# Shaping a nanobody against the toxin RelE

The target is the addiction module toxin RelE from Actinomycetes, or possibly one domain of it. The site combines a helical stretch from tryptophan 65 to glutamine 74, a neighbouring loop and nearby strands. The binder is a 126-residue nanobody, numbered sequentially along its chain rather than by an antibody scheme.

Target sequence: MVTRKLKPAKVLQLARKAAREHGASIEEDPARGKGSHRLFHVRDRETGDHLASFTLTGHQRELSWMVLRSIETQLASIFGEKWMEEK

Starting nanobody: EVQLVESGGGLVQAGDSLRLSCTASGRIPSFYFRAWFRQAPGKEREFVSVILLANGATDYADSVRGRFSISADSAKNTVYLQMNSLKPEDTAVYYCAVFDPADVGGEFTAKAAQHWGQGTQVTVSS

Structure prediction before any mutation:
Amino acid sequence: MVTRKLKPAKVLQLARKAAREHGASIEEDPARGKGSHRLFHVRDRETGDHLASFTLTGHQRELSWMVLRSIETQLASIFGEKWMEEK
Amino acid sequence: EVQLVESGGGLVQAGDSLRLSCTASGRIPSFYFRAWFRQAPGKEREFVSVILLANGATDYADSVRGRFSISADSAKNTVYLQMNSLKPEDTAVYYCAVFDPADVGGEFTAKAAQHWGQGTQVTVSS
């Protein structure tokens, strides 16, 4: 009902859970990360094909609602709508 | 290189409406944010509104919620700010801005914006 603000670590945790449920894996790309920005790739576990990428800030603070909606939308084609909602 | 151009400002009376436009001259990813800020004389730039083009999500500062509406026309690479029920305290230079989501933490701050327009003046007389 009410969408909670989440920290980057929790977003990553939810993304890894969604990836497992959809036959995908998530790997960090440290070579292309920049400063506090961390780049992640979503890949098909069987083929290794790149499915998507997304970026998280390295800061520990809760992310704004708008940032969470952006990440949720970026990965929805793989993880389904509202994959960031627990349950 | 992205350039942003605001237009639509002017002098109006309290209670009037005004629509601002912000056209971009380059590619902005749909998951980036397009935002409006404003700066009144003697004050810092403050957040007004934001839209995420990828899914149409929006947010507003409390001082304008219910009176202002942000929208977009992706074909024209333009975002709009419809300002209704204008008050003298809305007098400011209005700026549009672009944000990379990775640069935004818990709130939208002027320092995190990647690009700014030159601004358009809105003056609301009592």

The structures here are modeled, so every binding effect is a prediction, not a measurement. Each trial alters the current lead, meaning the best design so far, and is compared with it. Substitutions are always in the nanobody.

## Trial 1

Q: What does changing alanine 102 to leucine do to the interaction with the target?

A: Nothing notable; the predicted interaction holds. In CDR3, Ala102 touches the target's His37 and Thr55, with a backbone hydrogen bond to His37. Leucine instead lies against the target's Ser53, Phe54 and Thr55, and its backbone bonds to Thr55. Gains and losses elsewhere may cancel out. Alanine stays.

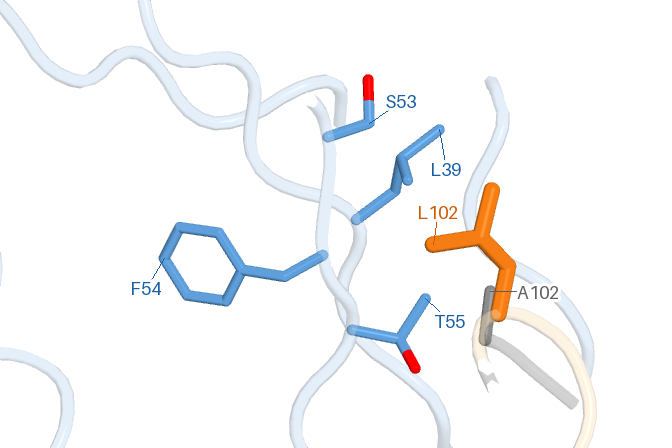
Alanine 102 to leucine near the target's Ser53, Phe54 and Thr55, with the old binder laid onto the new pose (old side chain gray, new orange, target blue). These views use one predicted model apiece and draw its polar contacts as dashes; the text counts only contacts that most of the models share.

## Trial 2

Q: Does changing asparagine 55 to serine and alanine 102 to threonine enhance affinity over the current lead?

A: Yes, predicted affinity is enhanced. In CDR2, Asn55 hydrogen-bonds to the target's Thr73, whereas serine bonds to Arg69. Thr102 retains the backbone bond to the target's His37 and rests against its Thr55. Either change could be responsible, and both carry forward.

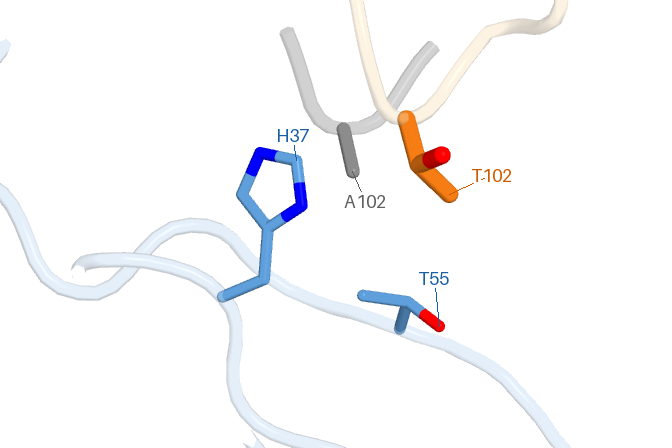
Alanine 102 to threonine beside the target's His37 and Thr55.

## Trial 3

Q: If we change glycine 106 to isoleucine, do we lose affinity?

A: Yes, predicted affinity falls. Gly106 in CDR3 only grazes the target's Arg61, Glu62 and Ser64, and isoleucine merely brushes the last two. A bulky hydrophobic group probably gains little beside these polar residues. Glycine stays.

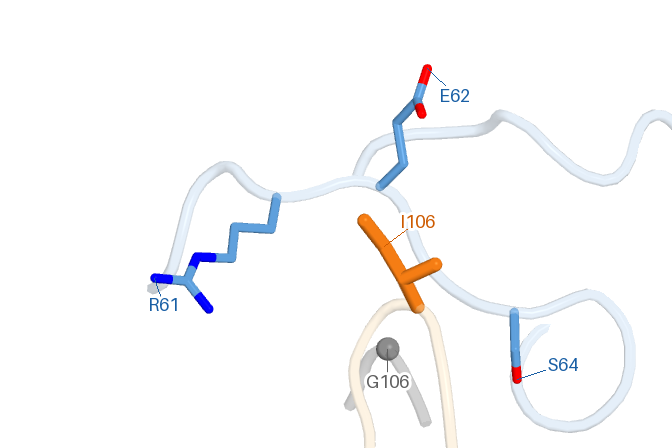
Glycine 106 to isoleucine near the target's Arg61, Glu62 and Ser64.

## Trial 4

Q: Does changing valine 104 to asparagine give better affinity than the current lead has?

A: No, much poorer predicted affinity. Val104 in CDR3 sits against the target's Val67, and with asparagine the nanobody cannot be placed reliably. A polar amide is probably a poor partner for that hydrophobic surface. Valine stays.

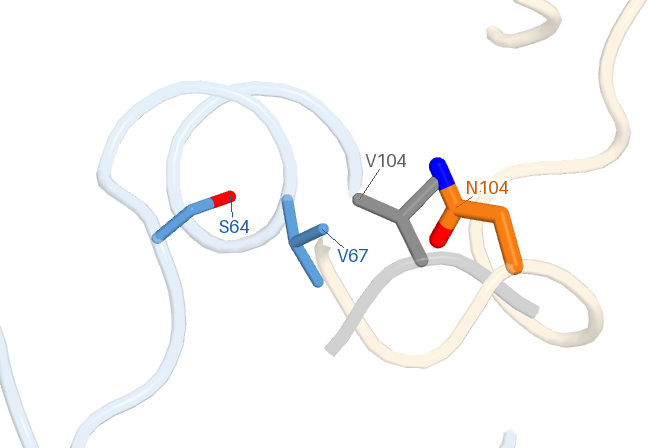
Valine 104 to asparagine near the target's Ser64 and Val67.

## Trial 5

Q: Does changing phenylalanine 33 to serine and aspartate 59 to glycine render the binder less effective?

A: Yes, it is predicted to bind far less effectively. Phe33 in CDR1 covers the target's Met66, Val67 and Ser70, while Asp59 in CDR2 touches Met66. The variant has no dependable pose. Both changes strip material from around Met66, but their effects cannot be separated, and neither is kept.

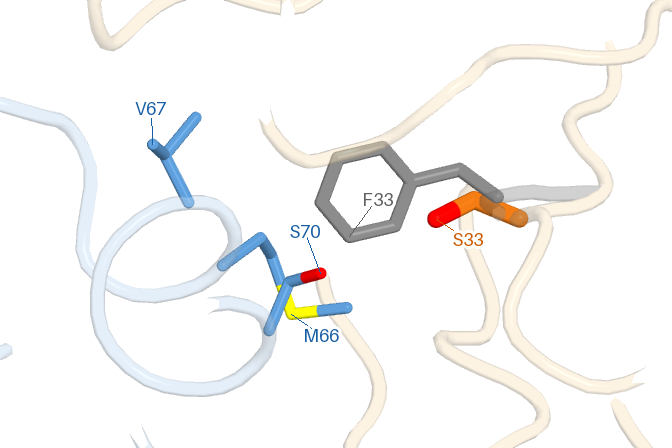
Phenylalanine 33 to serine near the target's Met66, Val67 and Ser70, with the variant laid onto the earlier pose.

## Trial 6

Q: What does changing phenylalanine 31 to histidine and leucine 52 to tryptophan do to the interaction?

A: It loosens the modeled interaction. Phe31 in CDR1 rests on the target's Gln74 and makes a backbone hydrogen bond to Ser70, while Leu52 in CDR2 meets Arg69 and Ser70. The variant's placement is uncertain. Tryptophan may crowd the helix, or histidine may pack less well. Both are dropped.

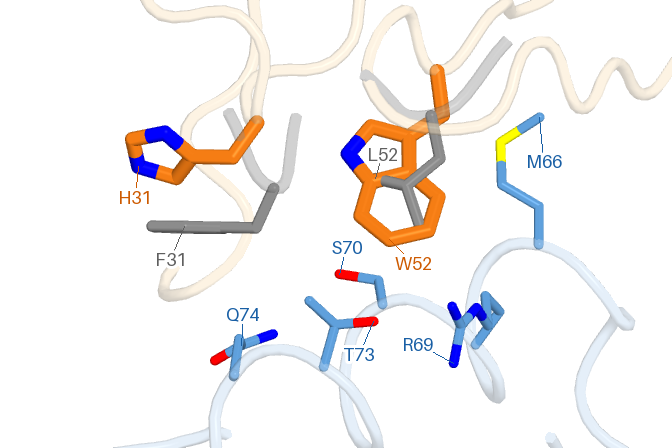
Leucine 52 to tryptophan and phenylalanine 31 to histidine near the target's Arg69, Ser70 and Gln74.

## Trial 7

Q: Does the glycine 106 to threonine variant show enhanced affinity over the current lead?

A: Yes, computed affinity is enhanced. Where glycine scarcely reaches the target, threonine hydrogen-bonds to the backbone of the target's Glu62. Isoleucine is similarly branched but lacks a hydroxyl, so polarity seems to make the difference. Thr106 joins the current lead.

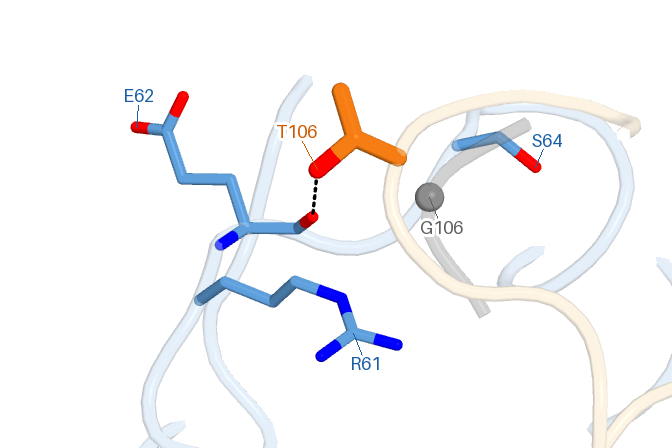
Glycine 106 to threonine near the target's Arg61, Glu62 and Ser64.

## Trial 8

Q: If we change phenylalanine 33 to valine, do we lose affinity?

A: Yes, predicted affinity falls sharply. The ring spans the target's Met66, Val67 and Ser70, and with valine no trustworthy pose emerges. This change comes alone, suggesting that hydrophobicity is not enough here without the ring's breadth. Phenylalanine stays.

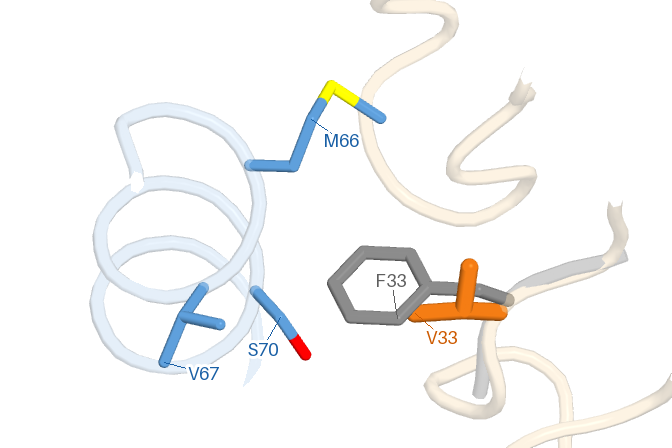
Phenylalanine 33 to valine near the target's Met66, Val67 and Ser70, with the variant laid onto the earlier pose.

## Trial 9

Q: Does changing alanine 54 to serine give better affinity than the current lead has?

A: Yes, better predicted affinity. Ala54 in CDR2 hardly reaches the target's Thr73, while serine both touches it and hydrogen-bonds to it, plausibly explaining the gain. Meanwhile, the binder's Asp59 shifts from the target's Met66 to Trp65, and Thr106 loses its bond to Glu62. Ser54 carries forward.

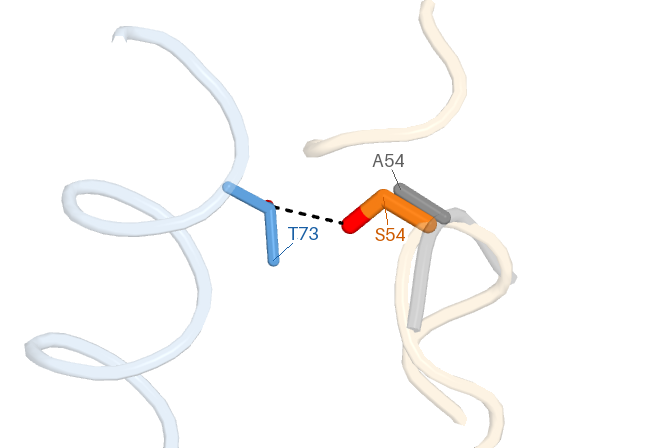
Alanine 54 to serine beside the target's Thr73.

## Trial 10

Q: Does changing aspartate 59 to tyrosine render the binder less effective?

A: Yes, less effective in the prediction. Asp59 leans on the target's Trp65, but tyrosine finds no lasting contact, and the binder's Val50 loses touch with the target's Met66. The ring may be too large to settle here. Aspartate stays.

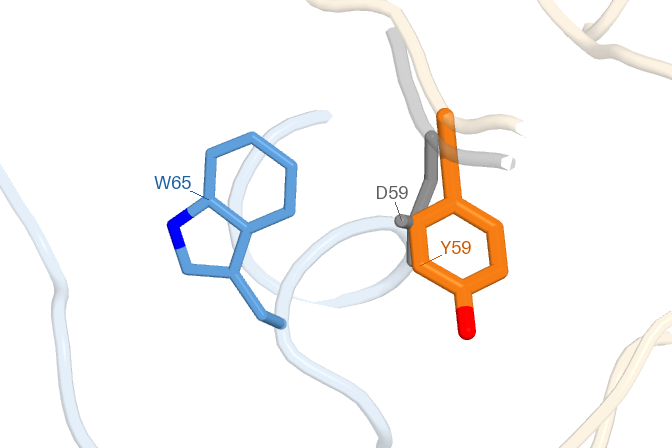
Aspartate 59 to tyrosine near the target's Trp65.

## Trial 11

Q: What does changing phenylalanine 108 to arginine do to the interaction?

A: It greatly loosens the predicted interaction. Phe108 in CDR3 presses against the target's Met66, and the arginine variant has no reliable placement. Trading an aromatic ring for a charged group likely spoils the hydrophobic packing around the methionine. Phenylalanine stays.

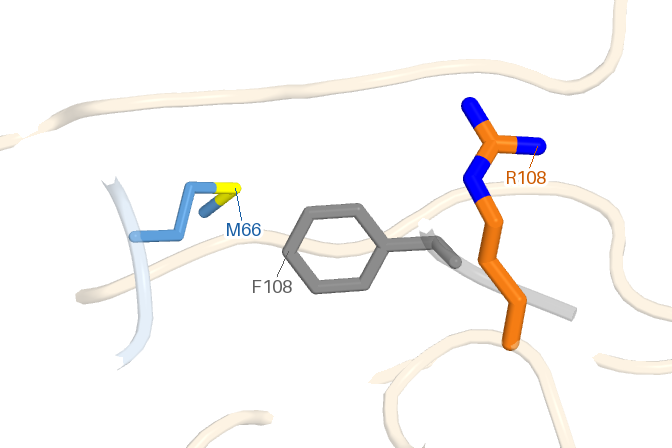
Phenylalanine 108 to arginine near the target's Met66.

## Trial 12

Q: Does the glycine 105 to arginine variant show enhanced affinity over the current lead?

A: No, predicted affinity is diminished. Gly105 in CDR3 skims the target's Arg61, Ser64 and Val67. Arginine reaches the target's His59 and bonds backbone to backbone with Ser64, but brings positive charge close to Arg61. The binder's Thr102 also loses a hydrogen bond to the target's Thr55 and contact with Thr57. Repulsion and these losses may outweigh the gains, so glycine stays.

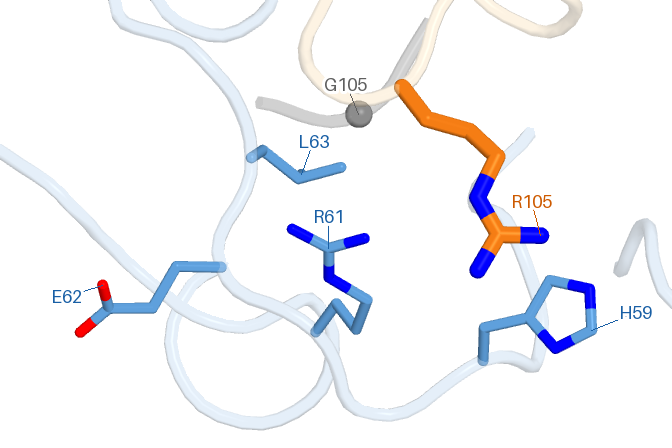
Glycine 105 to arginine near the target's His59 and Arg61.

## Trial 13

Q: If we change glycine 105 to alanine, do we lose affinity?

A: No, predicted affinity is kept. Alanine turns glycine's glancing contact into backbone hydrogen bonding with the target's Ser64, without a clear benefit. Arginine's trouble therefore probably lies in its size or charge rather than the loss of glycine. The current lead is unchanged.

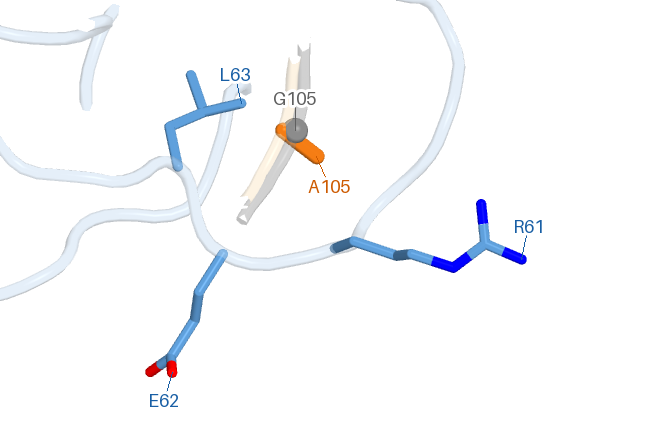
Glycine 105 to alanine near the target's Arg61, Glu62 and Leu63.

## Trial 14

Q: Does changing threonine 102 to isoleucine give better affinity than the current lead has?

A: No, far poorer predicted affinity. Both residues touch the target's His37, Thr55, Leu56 and Thr57, but isoleucine loses the hydrogen bond to Thr55. The binder's Asp103 also loses its bond to His37, and Asp59 leaves Trp65. The missing hydroxyl may matter, though it hardly explains everything, since leucine matched alanine in an earlier design with different contacts. Threonine stays.

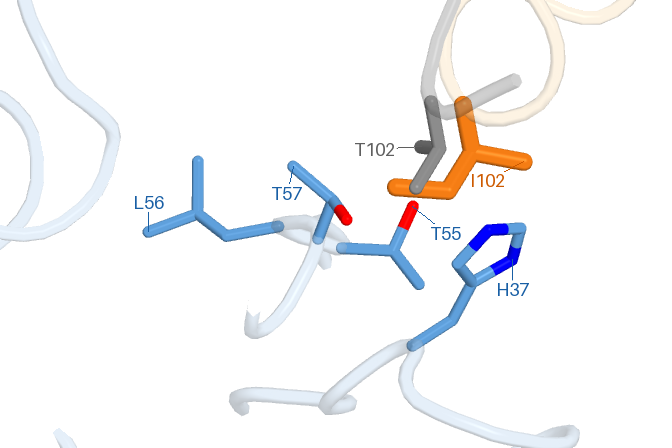
Threonine 102 to isoleucine beside the target's His37, Thr55, Leu56 and Thr57.

## Trial 15

Q: Does changing aspartate 100 to histidine render the binder less effective?

A: Yes, much less effective, as modeled. Asp100 only grazes the target's His37, yet the histidine variant cannot be positioned with confidence. So faint a contact does not explain the loss; aspartate may help shape CDR3. It is retained.

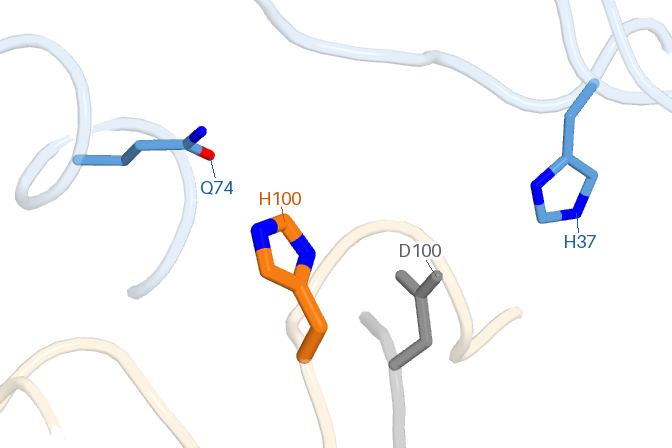
Aspartate 100 to histidine near the target's His37 and Gln74.

## Trial 16

Q: What does changing leucine 52 to phenylalanine and serine 55 to glutamate do to the interaction?

A: It loosens the predicted interaction severely. Leu52 meets the target's Arg69 and Ser70, and Ser55 now rests against Arg69. Glutamate could in principle pair with that arginine, but no credible pose results. Two larger side chains may overcrowd the spot, though neither can be blamed alone. Both are dropped.

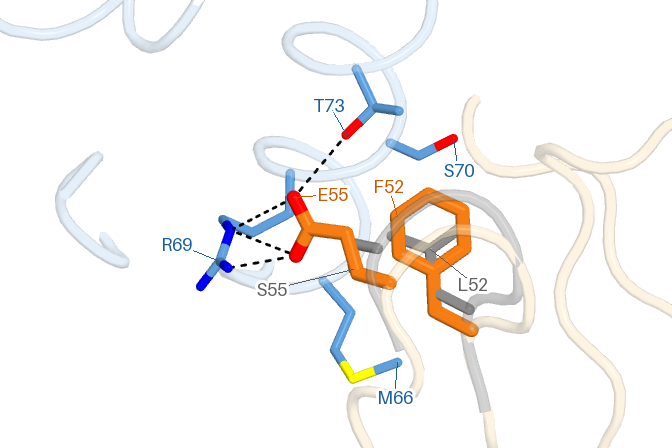
Leucine 52 to phenylalanine and serine 55 to glutamate near the target's Arg69, Ser70 and Thr73.

## Trial 17

Q: Does changing threonine 106 to serine and glutamate 107 to serine enhance affinity over the current lead?

A: No, predicted affinity is comparable. At 106, threonine and serine both just brush the target's Glu62 and Ser64, while neither residue at 107 holds a contact. This edge of CDR3 seems to tolerate small polar side chains. The current lead stands.

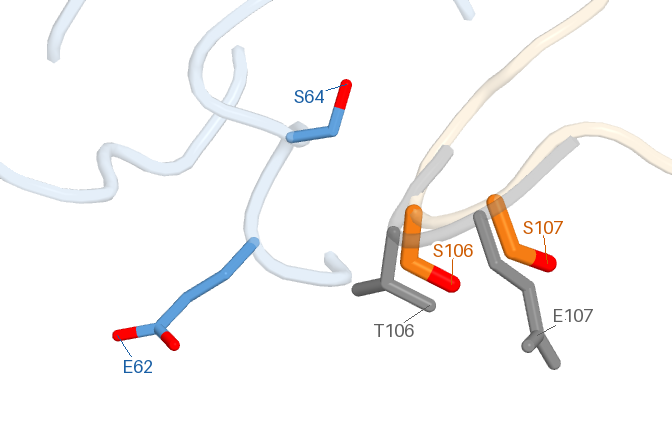
Threonine 106 to serine and glutamate 107 to serine near the target's Glu62 and Ser64.

## Trial 18

Q: If we change aspartate 103 to leucine, do we lose affinity?

A: Yes, predicted affinity drops steeply. Asp103 in CDR3 hydrogen-bonds to the target's His37. Leucine's side chain cannot do so, and the variant's pose is unresolved. That polar link probably helps anchor the loop. Aspartate stays.

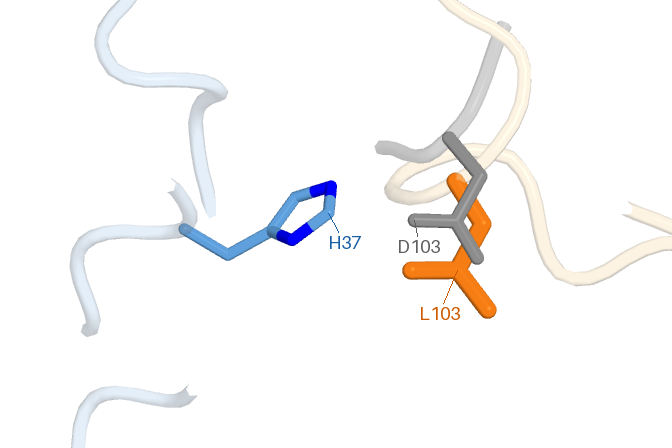
Aspartate 103 to leucine near the target's His37.

## The resulting design

The best design emerges from trial 9 and carries Ser54, Ser55, Thr102 and Thr106. It is predicted to bind far better than the starting nanobody, with moderate confidence in the modeled interface.

Final nanobody: EVQLVESGGGLVQAGDSLRLSCTASGRIPSFYFRAWFRQAPGKEREFVSVILLSSGATDYADSVRGRFSISADSAKNTVYLQMNSLKPEDTAVYYCAVFDPTDVGTEFTAKAAQHWGQGTQVTVSS

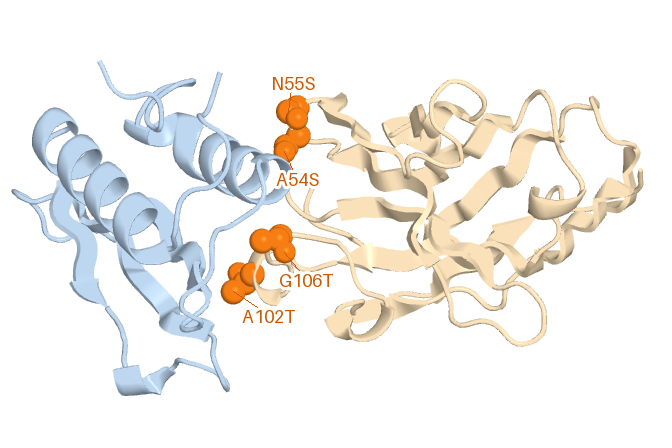
The whole final complex, with the target pale blue, the binder pale orange and side chains that differ from the start as orange spheres.

## What this target wants

The predictions favor hydrophobic cover over the target's Met66 and Val67, supplied by the binder's Phe33, Val104 and Phe108. Avoid shrinking the ring at 33 or putting polar or charged groups at 104 and 108. Phe31 and Leu52 line the helix around the target's Ser70 and are sensible to keep, although they were changed only alongside other residues.

Around this core, the models favor compact hydrogen-bonding side chains: the binder's Ser54 against the target's Thr73, Thr102 against its Thr55, and Asp103 against its His37. Ser55 is accommodated beside the target's Arg69, though its own contribution is unknown. Position 106 seems to suit a small hydroxyl-bearing residue, even though its hydrogen bond does not persist.

The predictions also favor keeping the binder's Asp59 and Asp100, and leaving position 105 small and uncharged near the target's Arg61. Avoid tyrosine at 59, leucine at 103 and isoleucine at 102 or 106, each of which lowers predicted affinity.